Engineer: The target is Xenoxin-2 from Xenopus laevis: LKCVNLQANGIKMTQECAKEDNKCLTLRSLKKTLKFCASDRICKTMKIMSLPGEKITCCEGNMCNA

The starting nanobody, numbered sequentially along its chain, is: EVQLQESGGGLVQAGGSLRLSCAASGRTSYILSMGWFRQAPGKEREFVAEILRNKPVTYYADSVKGRFTISRDNAKNTVYLQMNSLKPEDTAVYYCAALSRLLNIEEYWGQGTQVTVSS

A model of the two together, with the target as the first chain:
Amino acid sequence: LKCVNLQANGIKMTQECAKEDNKCLTLRSLKKTLKFCASDRICKTMKIMSLPGEKITCCEGNMCNA
Amino acid sequence: EVQLQESGGGLVQAGGSLRLSCAASGRTSYILSMGWFRQAPGKEREFVAEILRNKPVTYYADSVKGRFTISRDNAKNTVYLQMNSLKPEDTAVYYCAALSRLLNIEEYWGQGTQVTVSS
């Protein structure tokens, strides 16, 4: 699986995901957007632990968080 | 940065109990969750249990449900794994892990503690 990796400093690249990561994640807030490879567990944890004003989306498929 | 130190591993007979501890230090206020994974020789690392910070939410692998309990002491930044009714197939190196949110989302890992269950 390949995902966009977007870091807090704005650096953007294509990331080949680790074996356990089956999703591409986007975290969007007023201050920043992050994108990275994620497992089902990480997706669930991030959604439950989201801060006010954060939106977490997880998708399947190569580069689906582009 | 977060540092994790496991303790409590050892040798125990089947049917016995063991309690693992994992103390977190460093930038612990950014931790979202802590948990345990294990890896037996020649096998892939597998999820065991996770507890979320400041929420009454825990997760367990099916293979340990009803036998293992994860808990947290917030004052000590420590999580515990109570392992009951241990079986030889629970033999593995147990790793503590933490998910952190500072600038990015990052995972931190301990060095592992050996648990050996004899029949």

Analyst: All structures and binding outcomes here are computed, not measured.

Engineer: What is your verdict on the binder's Leu32 to Arg in CDR1: a help, a hindrance, or neither?

Analyst: A major hindrance, as predicted. Leu32 lies against the target's Met46 and Met49, and with arginine no reliable complex emerges. A charged group probably suits that oily patch poorly.

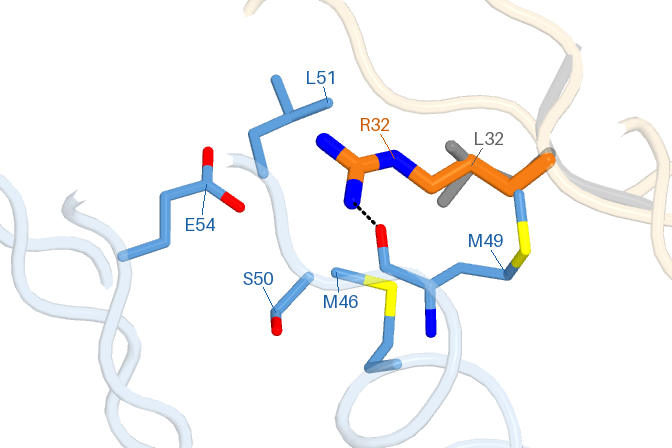
Leu32 to Arg near target Met46 and Met49, with the old side chain gray, the new one orange and target residues blue. The close-ups each come from a single predicted structure, whose polar contacts are dashed; the discussion ignores those that don't recur across predictions.

Engineer: With Glu50 to Asn in CDR2, is binding tightened or loosened?

Analyst: Seemingly neither, in the model, so the baseline stays. Asparagine still touches the target's Arg41 but gives up the salt bridge to it and the hydrogen bond to Thr45. Those bonds appear dispensable.

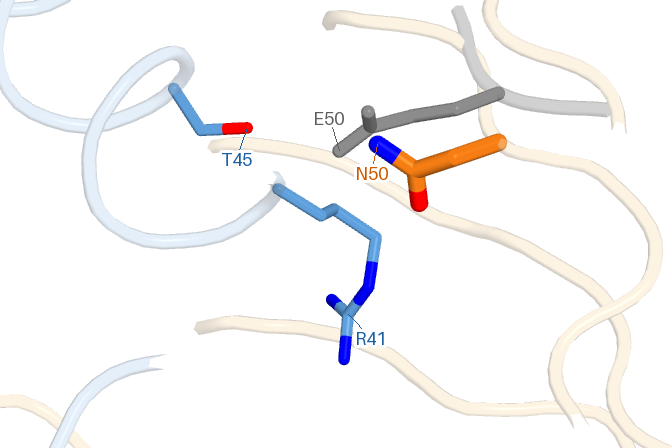
Glu50 to Asn beside target Arg41 and Thr45.

Engineer: Is the variant with Lys55 to Tyr in CDR2 and Arg101 to Tyr in CDR3 stronger than the baseline?

Analyst: No, it is predicted to be far weaker, with no dependable pose. Lys55 rests on the target's Ile48 and Met49, while Arg101 touches Leu51 and pairs with Glu54. Tyrosine cannot form that salt bridge, but either replacement could be responsible.

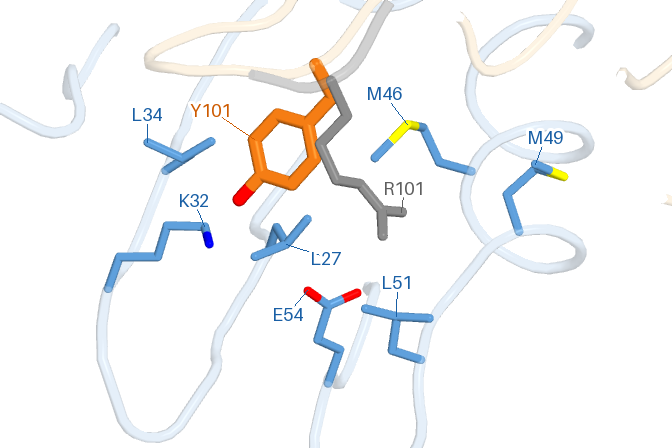
Arg101 to Tyr near target Met49, Leu51 and Glu54.

Engineer: Pick the word for Leu102 to Thr in CDR3: stronger or weaker?

Analyst: Neither; computed binding is about equal, and the baseline stands. Both side chains only graze the target's Lys32, so little seems to depend on them.

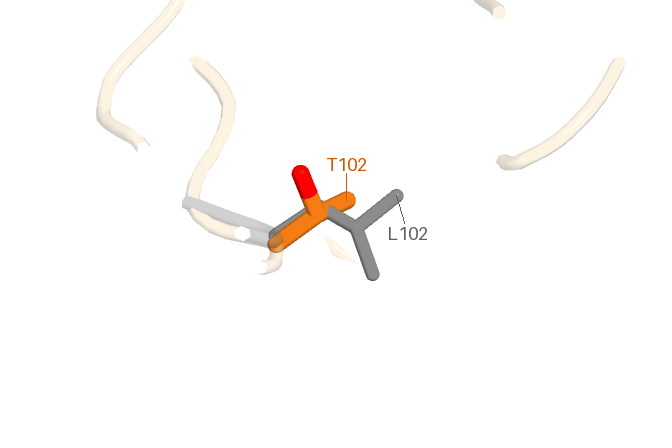
Leu102 to Thr, with no target residue close enough to draw.

Engineer: Would Glu50 to Asn plus Leu103 to Asp in CDR3 make the binder hold on more firmly?

Analyst: Yes, more firmly by prediction, and this becomes the baseline. Asn50 again just touches the target's Arg41, and position 103 keeps its backbone hydrogen bond to the target's Lys32. Since Asn50 alone is neutral, the gain points to Asp103 or the pairing. A negative charge near that lysine may help, though no salt bridge appears.

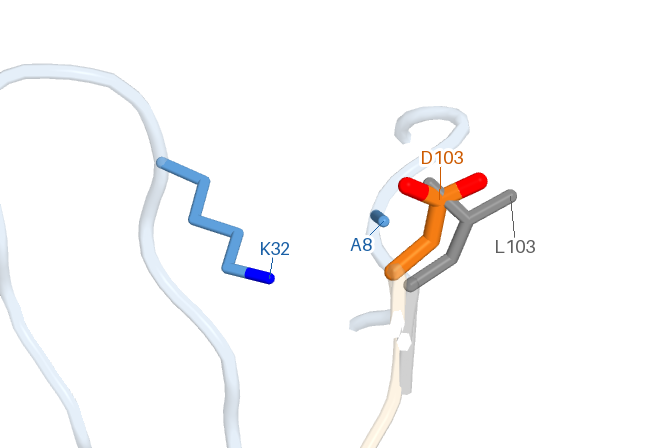
Leu103 to Asp near target Ala8 and Lys32.

Engineer: Does Asn50 to Tyr with Lys55 to Arg retain, exceed or fall short of the baseline's binding?

Analyst: It is expected to retain it, and the baseline is unchanged. Tyr50 adds a hydrogen bond to the target's Arg41 and reaches Thr45. Arg55 stays on Met49 and trades packing on Ile48 for a hydrogen bond to its backbone. These new bonds bring no net benefit.

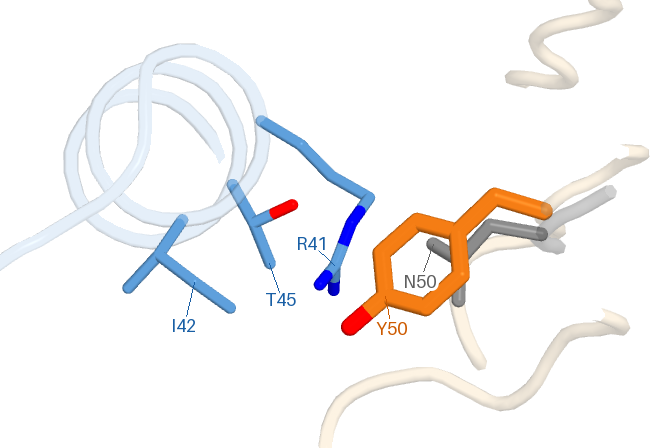
Asn50 to Tyr beside target Arg41, Ile42 and Thr45.

Engineer: How do you judge Leu52 to Ile in CDR2, Arg101 to Gly and Asp103 to Ser?

Analyst: A large predicted hindrance, leaving no convincing complex. Leu52 fits against the target's Thr45, Ile48 and Met49, where isoleucine's earlier branch may sit badly. Glycine cannot reach Glu54, and serine removes the charge near the target's Lys32. The effects cannot be separated.

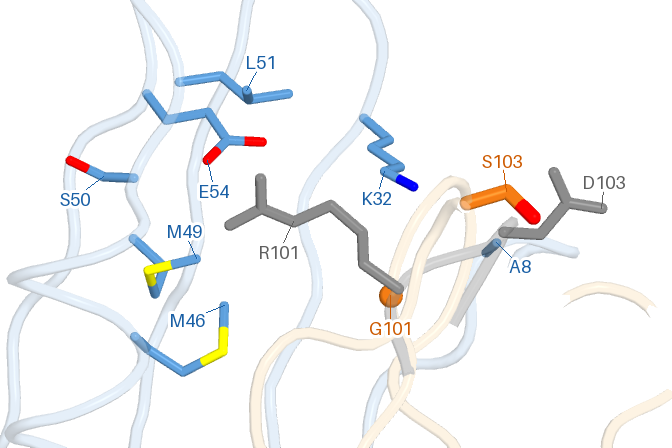
Arg101 to Gly and Asp103 to Ser, laid onto the earlier design's pose, near target Lys32, Leu51 and Glu54.

Engineer: Does Ile105 to Leu in CDR3 tighten or loosen binding?

Analyst: It loosens it, by the look of the prediction. Leucine covers the target's Phe36 and Met46 as isoleucine does, but the binder's Leu102 loses a backbone hydrogen bond to the target's Lys32. Branching close to the backbone may help hold this loop in shape.

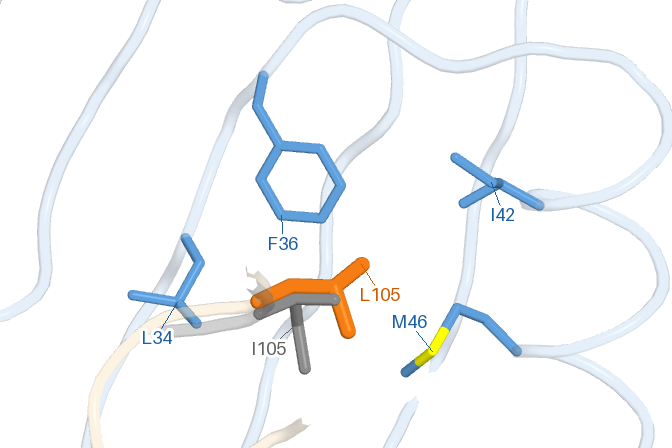
Ile105 to Leu near target Leu34, Phe36 and Met46.

Engineer: Is Leu32 to Ser with Leu52 to Thr a stronger binder than the baseline?

Analyst: No, much weaker in the model, which cannot place it with confidence. Together these leucines cover the target's helix at Thr45, Met46, Ile48 and Met49. Smaller, polar side chains probably leave that largely hydrophobic surface poorly covered.

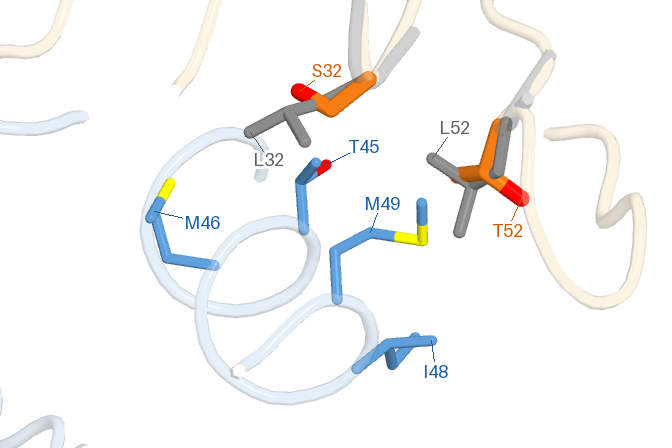
Leu52 to Thr and Leu32 to Ser, laid onto the earlier design's pose, beside target Thr45, Met46, Ile48 and Met49.

Engineer: Stronger or weaker for Leu32 to Lys, Arg101 to Ser and Leu102 to Ala?

Analyst: Weaker, as computed. The binder's new lysine still lies on the target's Met46 and Met49, and Ala102 keeps the backbone bond to the target's Lys32. Ser101 only brushes Met46, losing Leu51, the Glu54 salt bridge and a hydrogen bond to the Met49 backbone. That loss is a plausible cause, as is charge beside the methionines.

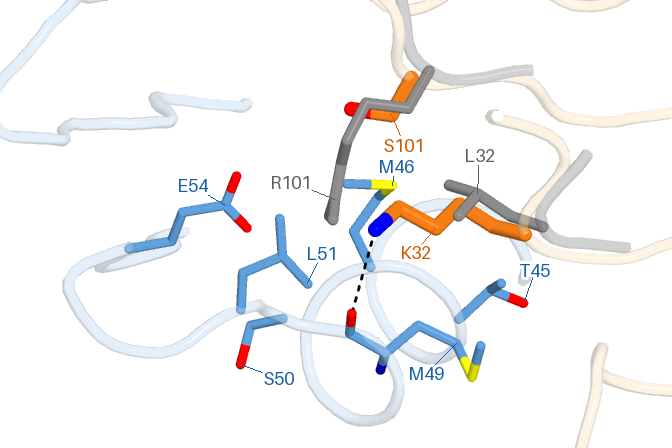
Arg101 to Ser and Leu32 to Lys near target Met46, Met49, Leu51 and Glu54.

Engineer: With Asn104 to Met in CDR3, would the grip be firmer?

Analyst: No, the predicted grip is far less firm, and the pose becomes uncertain. Asn104 hydrogen-bonds to the backbone of the target's Ala8. Methionine lacks the amide for that bond, which may anchor the loop.

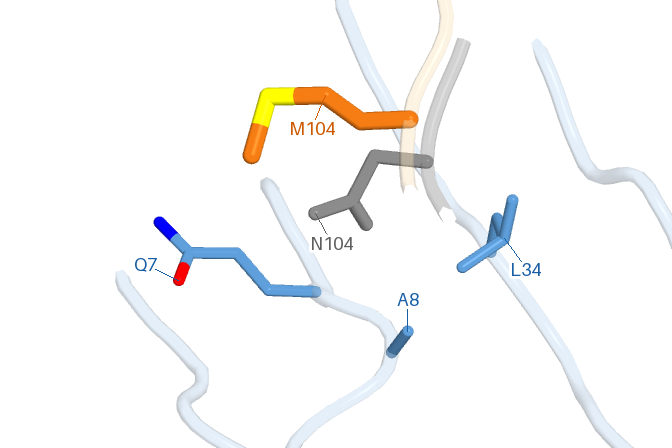
Asn104 to Met near target Gln7, Ala8 and Leu34.

Engineer: Do Leu99 to Ile, Leu102 to Val and Ile105 to Trp, all in CDR3, together match, exceed or fall short of the baseline?

Analyst: They fall far short in predicted binding, with no trustworthy pose. Leu99 sits on the target's Ile42 and Thr45, Leu102 bonds through its backbone, and Ile105 meets Phe36 and Met46. Tryptophan may be too bulky there, though it is not tested alone.

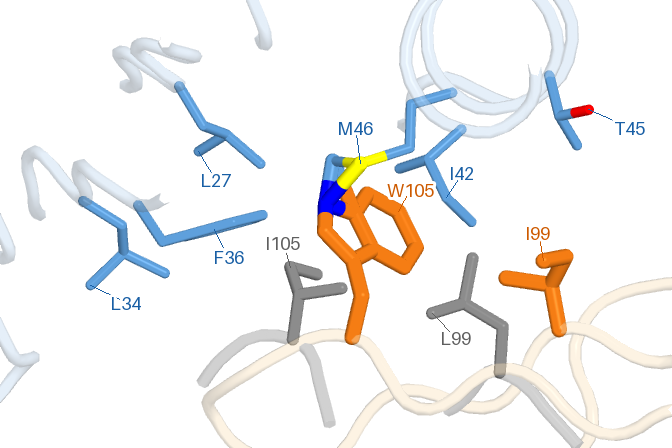
Ile105 to Trp and Leu99 to Ile near target Phe36, Ile42, Thr45 and Met46.

Engineer: Is Tyr59 to Trp in CDR2 a help, a hindrance, or neither?

Analyst: A large predicted help, and it becomes the baseline. Tyrosine only skims the target's Lys44, Thr45 and Ile48, whereas tryptophan settles against Arg41 and Lys44. Its broad ring probably suits their long, positively charged side chains. The binder's Ser33 and Asn50 also gain hydrogen bonds to Arg41, although some contact with Ile48 and Met49 is lost.

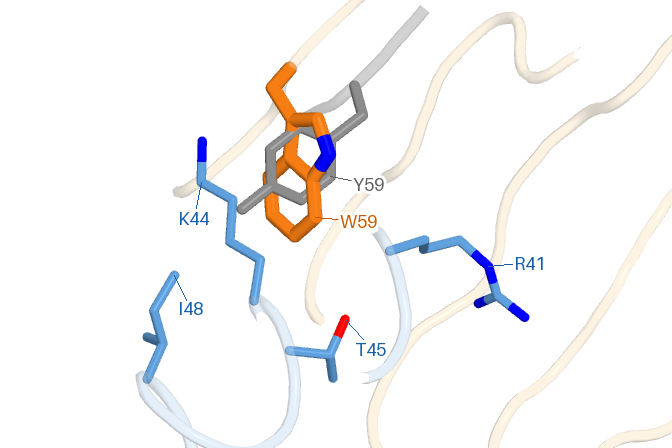
Tyr59 to Trp beside target Arg41, Lys44, Thr45 and Ile48.

Engineer: With Asn54 to Lys in CDR2, Arg101 to Lys and Ile105 to Val, is binding tightened or loosened?

Analyst: Tightened, according to the model, so all three carry forward. The binder's position 54 has no lasting target contact either way. Lys101 keeps the salt bridge to the target's Glu54 and shifts from Leu51 to Met46. Val105 stays on Phe36 and Met46, and Leu102's backbone bonds to the target's Lys32 again. The loop may fit better, but no single replacement can take the credit.

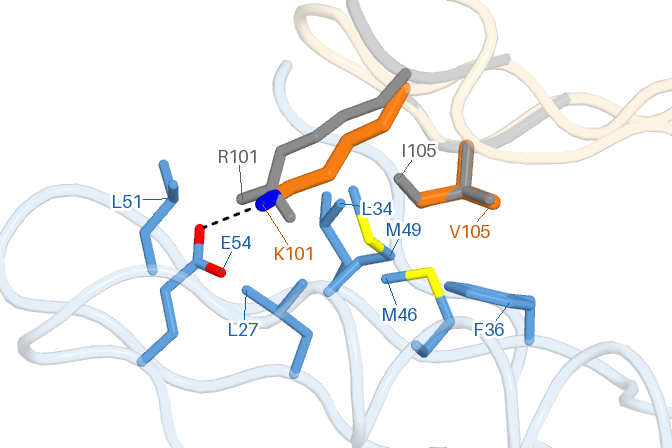
Arg101 to Lys and Ile105 to Val near target Phe36, Met46, Leu51 and Glu54.

Engineer: Is the variant with Val57 to Leu in CDR2, Asp103 to Glu and Val105 to Ile stronger than the baseline?

Analyst: No, it is predicted to be weaker. Leu57 makes fuller contact with the target's Ile48, Glu103 keeps the backbone bond, and Ile105 additionally reaches Leu34. The binder's Lys101 comes off Met46, but the contacts do not clearly explain the decline.

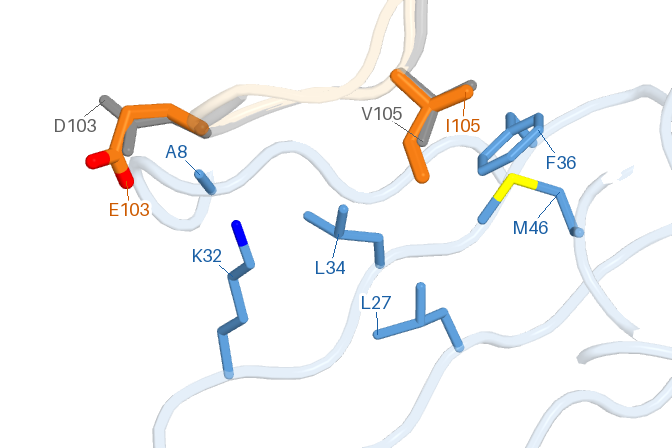
Val105 to Ile and Asp103 to Glu near target Lys32, Leu34, Phe36 and Met46.

Engineer: Which word fits Asn50 to His with Leu52 to Phe: stronger or weaker?

Analyst: Weaker, by a wide computed margin. His50 touches the target's Arg41 and Thr45 but loses asparagine's hydrogen bonds to them. Phe52 meets the same residues as leucine, while the binder's Ser33 loses its Arg41 bond and Leu99 and Lys101 leave Met46. The two rings may crowd the helix.

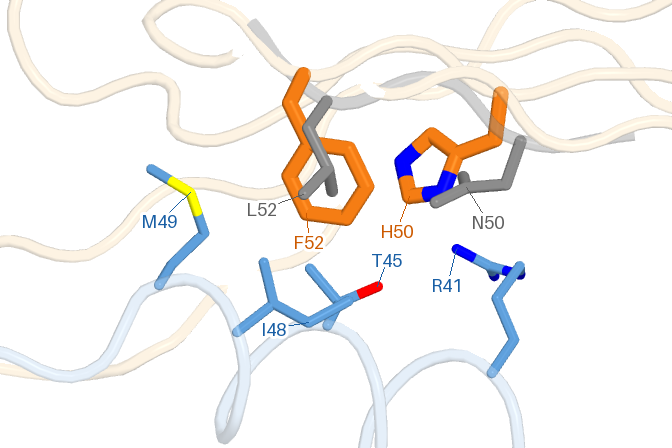
Leu52 to Phe and Asn50 to His beside target Arg41, Thr45, Ile48 and Met49.

Engineer: Which design is best overall?

Analyst: The one carrying Asn50, Lys54, Trp59, Lys101, Asp103 and Val105, predicted to bind far better than the start: EVQLQESGGGLVQAGGSLRLSCAASGRTSYILSMGWFRQAPGKEREFVANILRKKPVTWYADSVKGRFTISRDNAKNTVYLQMNSLKPEDTAVYYCAALSKLDNVEEYWGQGTQVTVSS

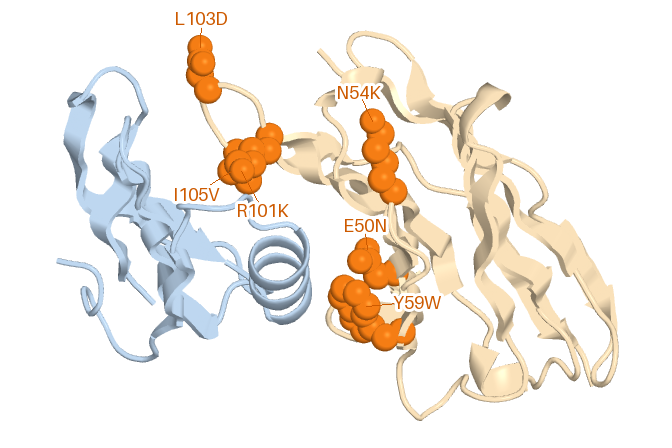
The whole final complex, with the target pale blue, the binder pale orange and side chains that differ from the start as orange spheres.

Engineer: What does this target want from a binder?

Analyst: The predictions favor close coverage of its helix from Arg41 to Met49. The binder surrounds Arg41 with Trp59, the clearest single gain, along with framework Phe37 and Phe47, hydrogen bonds from Ser33 and Asn50, and a salt bridge from Glu107. Leucines at binder positions 32, 52 and 99 cover the helix's hydrophobic face.

In CDR3, they favor a long, positive side chain at 101 for the target's Glu54, aspartate at 103 near its Lys32, asparagine at 104 for its Ala8 backbone, and a compact, branched residue such as valine at 105 against its Phe36. Position 102 seems more tolerant.

They argue against charge at binder position 32, losing the amide at 104, and leucine at 105. Less certainly, since those replacements come in groups, they disfavor changing Leu52, removing the charge at 101, or adding bulk at 105.